User: The target is a DUF2116 family Zn-ribbon domain-containing protein from a Bacteroidales bacterium, possibly just one domain of it.

Target sequence: METKRHCKRCGERFVGRSDKIFCCDSCRNDYHNYLRRERNKGMNRVNRILSRNREIIRSLLSRSIESIDTRELSMLAFDFGYFTSMDKRILGRTCYHIYEYCYYYSANGEVHFSLKE

Starting antibody Fv: VH: QVQLVQSGAEVKKPGSSVKVSCKASGGTFNDYTISWVRQAPGQGLEWMGGINPIYGKANYAQKFQGRVTITADESTSTAYMELSSLRSEDTAVYYCARGPSPLLIILTGGNDGFDIWGQGTTVTVSS VL: QSALTQPASVSASPGQSITISCTGTSSNSRILQLISWYQQHPGKAPKLLIFDVSKRPSGVSHRFSGSKSGNTASLTISGLQAEDEADYYCASKLNTYSWVFGTGTKVTVL

The two are predicted to dock like this:
Amino acid sequence: METKRHCKRCGERFVGRSDKIFCCDSCRNDYHNYLRRERNKGMNRVNRILSRNREIIRSLLSRSIESIDTRELSMLAFDFGYFTSMDKRILGRTCYHIYEYCYYYSANGEVHFSLKE
Amino acid sequence: QVQLVQSGAEVKKPGSSVKVSCKASGGTFNDYTISWVRQAPGQGLEWMGGINPIYGKANYAQKFQGRVTITADESTSTAYMELSSLRSEDTAVYYCARGPSPLLIILTGGNDGFDIWGQGTTVTVSS
Amino acid sequence: QSALTQPASVSASPGQSITISCTGTSSNSRILQLISWYQQHPGKAPKLLIFDVSKRPSGVSHRFSGSKSGNTASLTISGLQAEDEADYYCASKLNTYSWVFGTGTKVTVL
Repeated sequence: METKRHCKRCGERFVGRSDKIFCCDSCRNDYHNYLRRERNKGMNRVNRILSRNREIIRSLLSRSIESIDTRELSMLAFDFGYFTSMDKRILGRTCYHIYEYCYYYSANGEVHFSLKE
Repeated sequence: QVQLVQSGAEVKKPGSSVKVSCKASGGTFNDYTISWVRQAPGQGLEWMGGINPIYGKANYAQKFQGRVTITADESTSTAYMELSSLRSEDTAVYYCARGPSPLLIILTGGNDGFDIWGQGTTVTVSS
Repeated sequence: QSALTQPASVSASPGQSITISCTGTSSNSRILQLISWYQQHPGKAPKLLIFDVSKRPSGVSHRFSGSKSGNTASLTISGLQAEDEADYYCASKLNTYSWVFGTGTKVTVL
């Protein structure tokens, strides 16, 4: 038997069998796209932060700025909590990777950048 | 319009110190580095060091490390250069000059170079 | 060491063109990436003529041009005038917070 129901996506009333959740294919597709975005929300947030960090390094290197005081880098909204990987490369110094770039801290409060070789 | 006005000429004895001031007017002090450049009589320009007034960190040419101290007072828009243990070869004209910080270069795509210079301060070291 | 080397002097007659070279040492291949040029008349502070290799600040004559090839930057003064008689310096960054000036070139207008 058909009953009055509310579309799960748009909230509009419609008439259909009890197993029908959406008023139309468009609302069904929009709802499932919404769920996919919600499922990936945490990963997408981190990816945006990493993408911003990556762009900051690219911009600095494009102007031939290979090192910068950590306070100036922070004022550019670089997020020191997010990188793709870390390792030790030379003399035990920790190198932080953001995709094709890497950076390390120096004793004088600067960060040094390079393109990965 | 931005100007850099320096303190007046000084005559000093060997072994003493000199402190030269550089006051910025007509613009933003915090967005620029202030560098000190000297020129001995008949000689070329020599970069001594500079400071970023945002966080007060100074950087020095190796030749002057340990003898030069560069500071800034954000509240008065004034930078200072102090050179100690003066010798006769420190006789020179001392200029201050501004250039954009790395931050300003990235945020605005600004010019790299010393676009505003002070008038110069003559320091004579003689016995 | 890591100095920028310029010829000591260059001379030419009014209306001619001259070129001033600025050569970096082979030990620092990045020293010429952000070269700037300065003009200094006797008793005066230097004046910025060229930044970022080839760009002119507002108010600087189009007679001044800059270029770079390999380990040498060049300043060209075309249509030489009497007031161009001055000392000329190149400058570049050694690193983010440090600078070096070239040895300087005296231009004489004959």

Where does the antibody sit?

Expert: It covers the target from Ser59 to Leu76, where helices flank a loop and short strand, and also reaches Asn108 and Glu110. H: and L: mark the antibody's heavy and light chains, unprefixed residues are the target's, and numbering is sequential along each chain. All structures and outcomes here are computed, with nothing measured.

User: Judge the L:R30I mutant: does predicted binding drop?

Expert: Yes, it drops. L:Arg30 in CDR-L1 lies against Glu66 and forms a salt bridge with it. The mutant cannot be placed reliably, but isoleucine has no charge to offer, so losing that pairing is the likely cost.

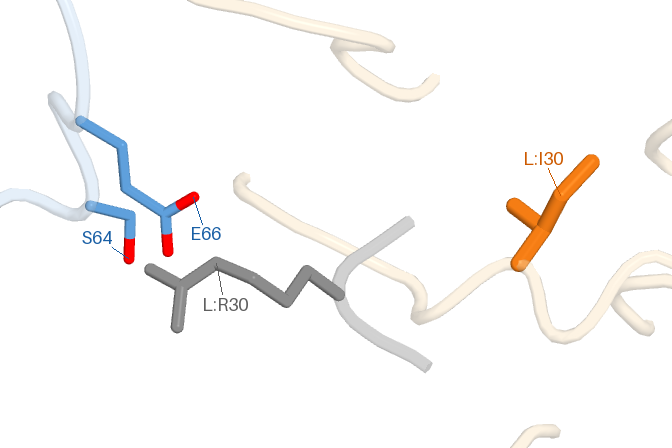
L:R30I overlaid on the earlier pose near Ser64 and Glu66, with the old side chain gray, the new one orange and target residues blue. Here and below, any dashes link polar atoms that lie close in one sampled model; some don't hold up in repeat predictions, and the text doesn't count them.

User: How would you characterise the outcome of L:D52E?

Expert: Predicted binding is about unchanged. L:Asp52 in CDR-L2 only grazes Arg63, while the longer glutamate reaches it for a salt bridge. The new contact brings no clear benefit, and the starting design remains the running best.

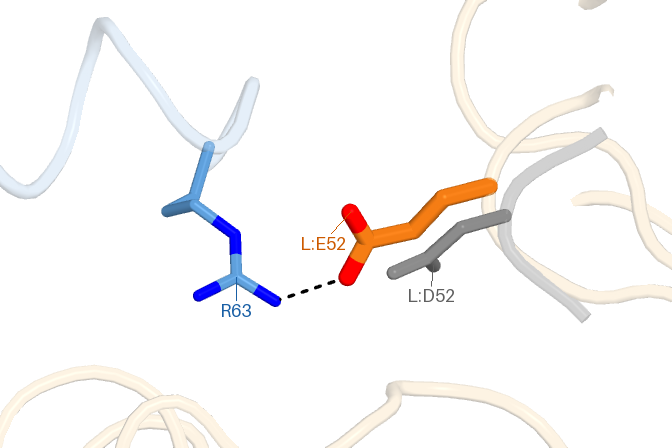
L:D52E beside Arg63.

User: Which way, if any, does H:P102K move binding?

Expert: Sharply downward, in the prediction. H:Pro102 in CDR-H3 nestles against Ile65, Ile68 and Glu72. The lysine mutant's position is uncertain, but a long, charged chain probably suits those isoleucines poorly, and the loop loses proline's rigidity.

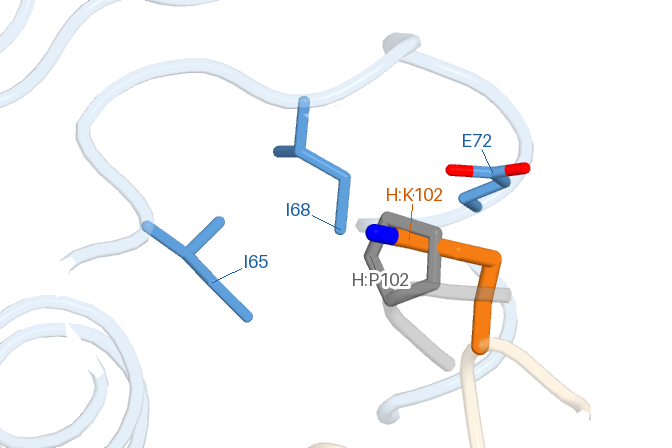
H:P102K with Ile65, Ile68 and Glu72.

User: Is H:I105Y an improvement or a regression over the running best?

Expert: A large predicted regression. H:Ile105, also in CDR-H3, rests against Arg63. With tyrosine there is no dependable pose to inspect, though the ring may be too bulky here.

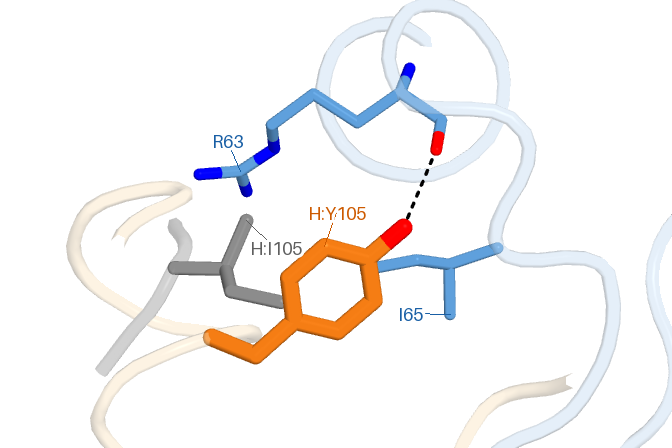
H:I105Y near Arg63 and Ile65.

User: Does H:P102R lose affinity for the target?

Expert: Yes, a great deal is predicted to be lost, and the model cannot settle on a pose. As with lysine, the nearby Glu72 does not seem to compensate for giving up proline's compact fit against Ile65 and Ile68.

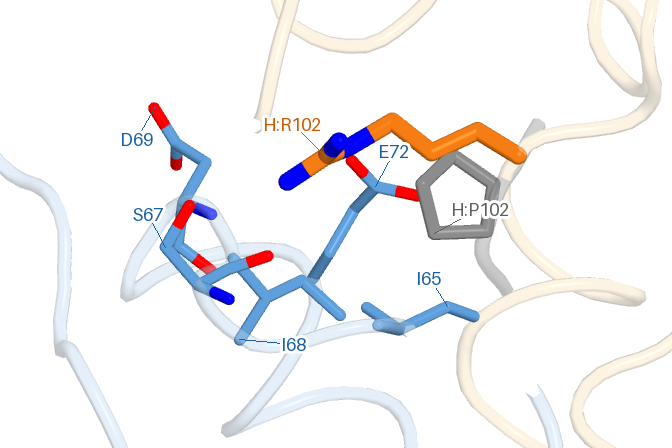
H:P102R overlaid on the earlier pose, with Ile65, Ser67, Ile68, Asp69 and Glu72.

User: Judge H:I105R: does binding fall?

Expert: Yes, predicted binding falls steeply, and the placement is again unreliable. Arginine would put a positive charge where isoleucine leans on Arg63. Repulsion could contribute, but neutral tyrosine fares badly too, so the shared explanation may be a need for a compact, nonpolar side chain.

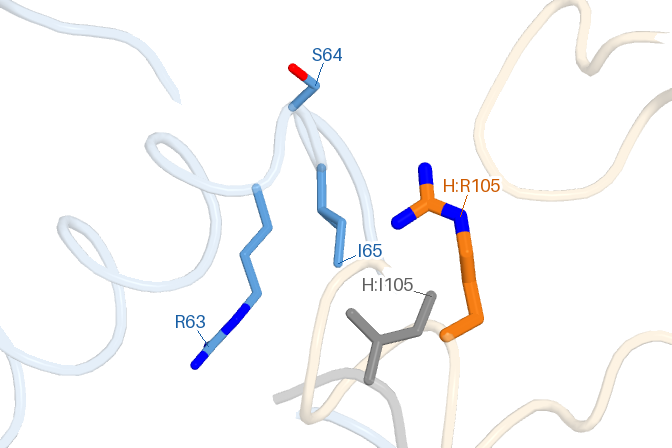
H:I105R near Arg63, Ser64 and Ile65.

User: What is the outcome of H:I54R?

Expert: Predicted binding improves, and this mutant becomes the running best. H:Ile54 in CDR-H2 just brushes Met75, and the arginine makes no consistent contact with the target in this mutant. The contacts do not explain the gain.

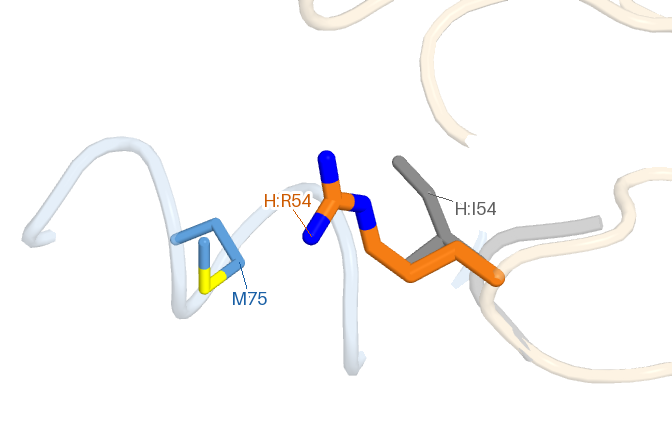
H:I54R beside Met75.

User: In which direction, if any, does L:Y97H shift binding?

Expert: Far downward, as modelled. L:Tyr97 in CDR-L3 lies against Ile68 and Glu110 and hydrogen bonds to Glu72 and the backbone of Asp69. Histidine replaces all this with a hydrogen bond to Glu110, presumably because it is too short to span the site.

Other contacts shift as well. H:Pro102 trades Glu72 for Ile65, H:Ile106 leaves Ile65 and L:Leu34 leaves Ser64, while H:Tyr55 picks up Asp69 and H:Leu103 settles against Glu72.

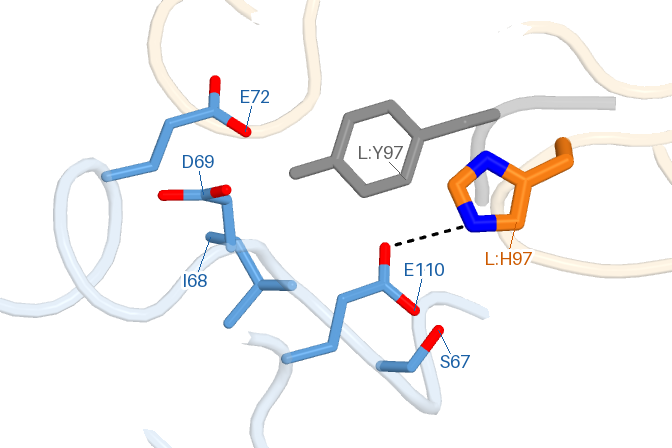
L:Y97H with Ser67, Ile68, Asp69, Glu72 and Glu110.

User: Is L:Y97I a step forward or back from the running best?

Expert: A long step back in predicted binding, with no trustworthy pose. Isoleucine could in principle pair with Ile68, but its side chain cannot hydrogen bond. Taken with histidine, this suggests the site needs tyrosine's ring and far-reaching hydroxyl together.

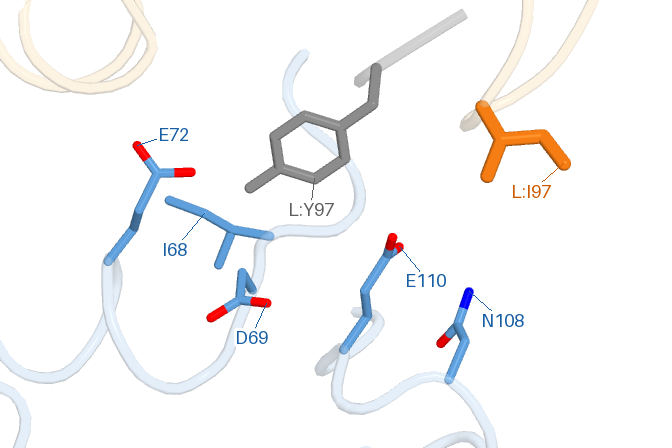
L:Y97I overlaid on the earlier pose, with Ile68, Asp69, Glu72, Asn108 and Glu110.

User: Does H:L107M cost affinity?

Expert: No, predicted affinity is roughly preserved. H:Leu107 in CDR-H3 sits against Leu76, which methionine only skims. The position seems to tolerate a looser hydrophobic contact, but the edit is not kept.

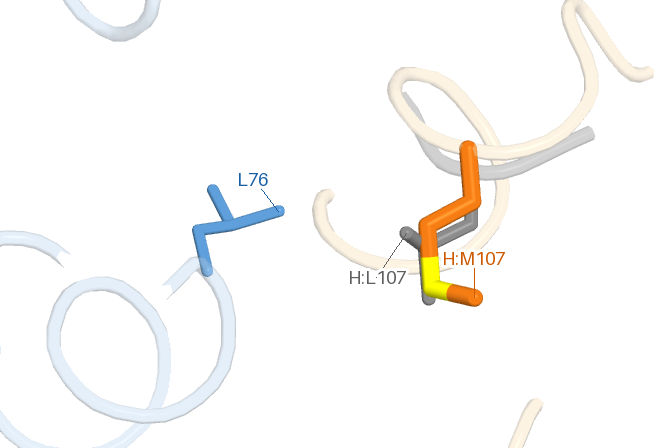
H:L107M beside Leu76.

User: Judge H:Y55F: does binding drop?

Expert: No, it is predicted to climb, and the edit joins H:I54R in the running best. H:Tyr55 in CDR-H2 lies along Arg71 and Glu72. Phenylalanine keeps both and adds Met75, so a ring without the hydroxyl may settle better beside that nonpolar side chain.

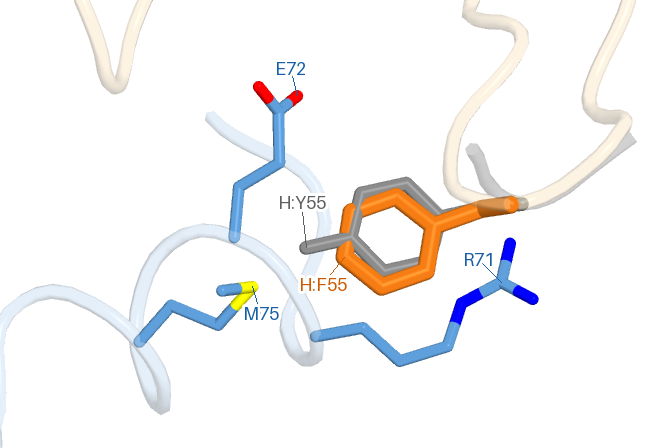
H:Y55F with Arg71, Glu72 and Met75.

User: How would you describe the outcome of H:P102L?

Expert: Predicted binding is impaired. In the running best, proline touches Ile68 and Glu72, whereas leucine holds only Ile68. H:Asp112 gains a salt bridge to Arg63, but H:Ile106 loses Ile65, L:Leu34 loses Ser64 and L:Tyr97 loses Glu110. Leucine does less harm than lysine or arginine, which suggests that nonpolar character helps and that proline's shape matters too.

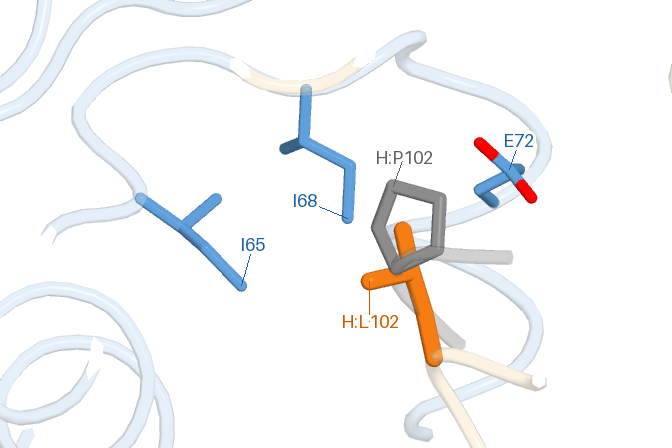
H:P102L with Ile65, Ile68 and Glu72.

User: Which way, if at all, does binding go with H:F55T?

Expert: Steeply downward, by prediction. The mutant's pose is unresolved, but small, polar threonine probably cannot cover Arg71, Glu72 and Met75 as the flat ring does.

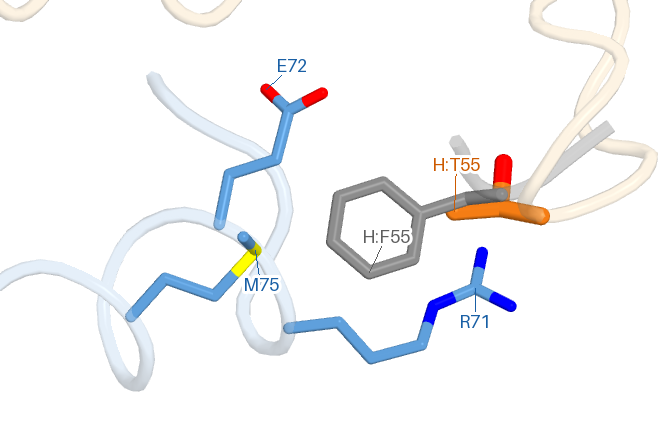
H:F55T with Arg71, Glu72 and Met75.

User: Is H:N52L an improvement or a regression?

Expert: A predicted improvement, and it is carried into the running best. H:Asn52 in CDR-H2 hydrogen bonds to Glu72, whereas leucine simply rests against it. H:Ser101 now supplies a hydrogen bond to Glu72, and H:Lys57 fits against Asp69 and Glu110. The gain may come from closer packing while the carboxylate still has a polar partner.

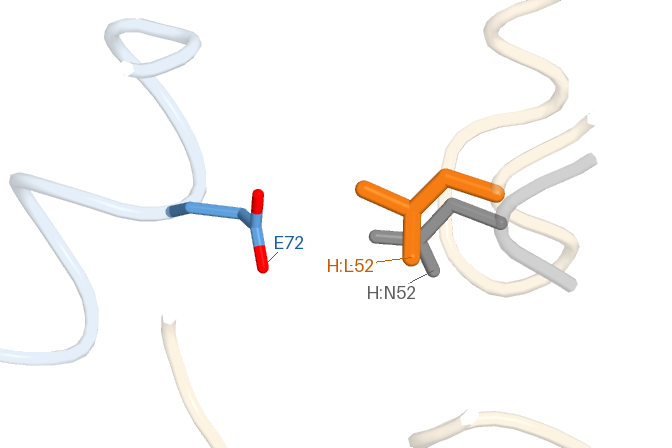
H:N52L beside Glu72.

User: On this new background, does L:Y97H lose affinity?

Expert: Yes, the predicted loss is again large. Tyrosine's contacts with Ile68, Asp69, Glu72 and Glu110 give way to a hydrogen bond with Glu110. L:Thr96 gains a hydrogen bond to the Glu66 backbone, but H:Phe55 loses Met75, H:Lys57 no longer nestles against Asp69 and H:Pro102 loses Glu72. The CDR-H2 edits apparently do not make tyrosine dispensable.

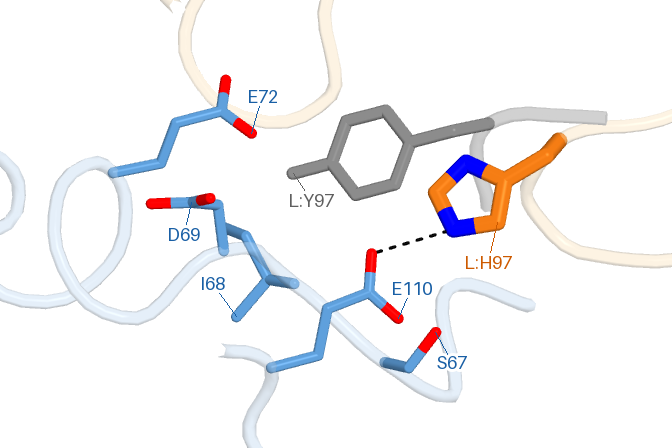
L:Y97H with Ser67, Ile68, Asp69, Glu72 and Glu110.

User: Which design is best overall?

Expert: The one carrying H:N52L+H:I54R+H:Y55F, all in CDR-H2. It is predicted to bind far better than the start, with moderate confidence in the interface. In this model, H:Arg54 does rest against Met75, and the unedited L:Asp52 forms a salt bridge with Arg63.

Final sequence: VH: QVQLVQSGAEVKKPGSSVKVSCKASGGTFNDYTISWVRQAPGQGLEWMGGILPRFGKANYAQKFQGRVTITADESTSTAYMELSSLRSEDTAVYYCARGPSPLLIILTGGNDGFDIWGQGTTVTVSS VL: QSALTQPASVSASPGQSITISCTGTSSNSRILQLISWYQQHPGKAPKLLIFDVSKRPSGVSHRFSGSKSGNTASLTISGLQAEDEADYYCASKLNTYSWVFGTGTKVTVL

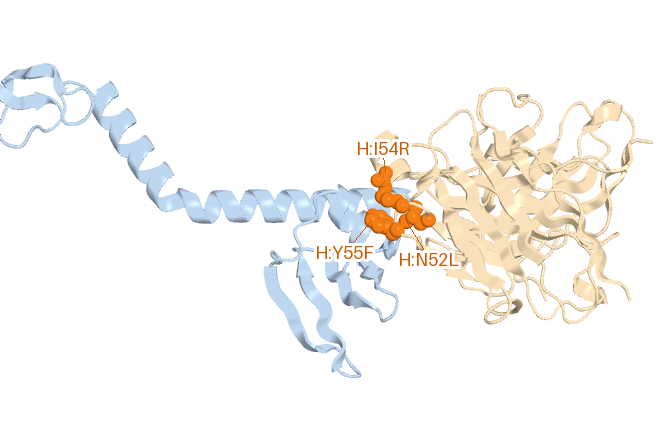
The whole final complex, with the target pale blue, the binder pale orange and side chains that differ from the start as orange spheres.

User: What does this target want from a binder?

Expert: The predictions favor tyrosine at L:97, spanning Ile68, Asp69, Glu72 and Glu110, and compact nonpolar residues in CDR-H3: proline at H:102 against Ile65 and Ile68, and isoleucine at H:105 against Arg63. H:Leu103 and H:Ile106 cover the hydrophobic surface around Leu76, though neither is tested by an edit.

Along the helix from Arg71 to Met75, they favor phenylalanine at H:55 and leucine at H:52, with H:Ser101 hydrogen bonding to Glu72. Arginine at H:54 helps for unclear reasons. Positive charge suits the acidic spots, with L:Arg30 at Glu66 and the untested H:Lys57 at Asp69 and Glu110. H:107 and L:52 tolerate the conservative swaps tried.

The predictions argue against long, charged or bulky side chains at H:102 and H:105, removing the ring at H:55, replacing L:Tyr97, or giving up the charge at L:30.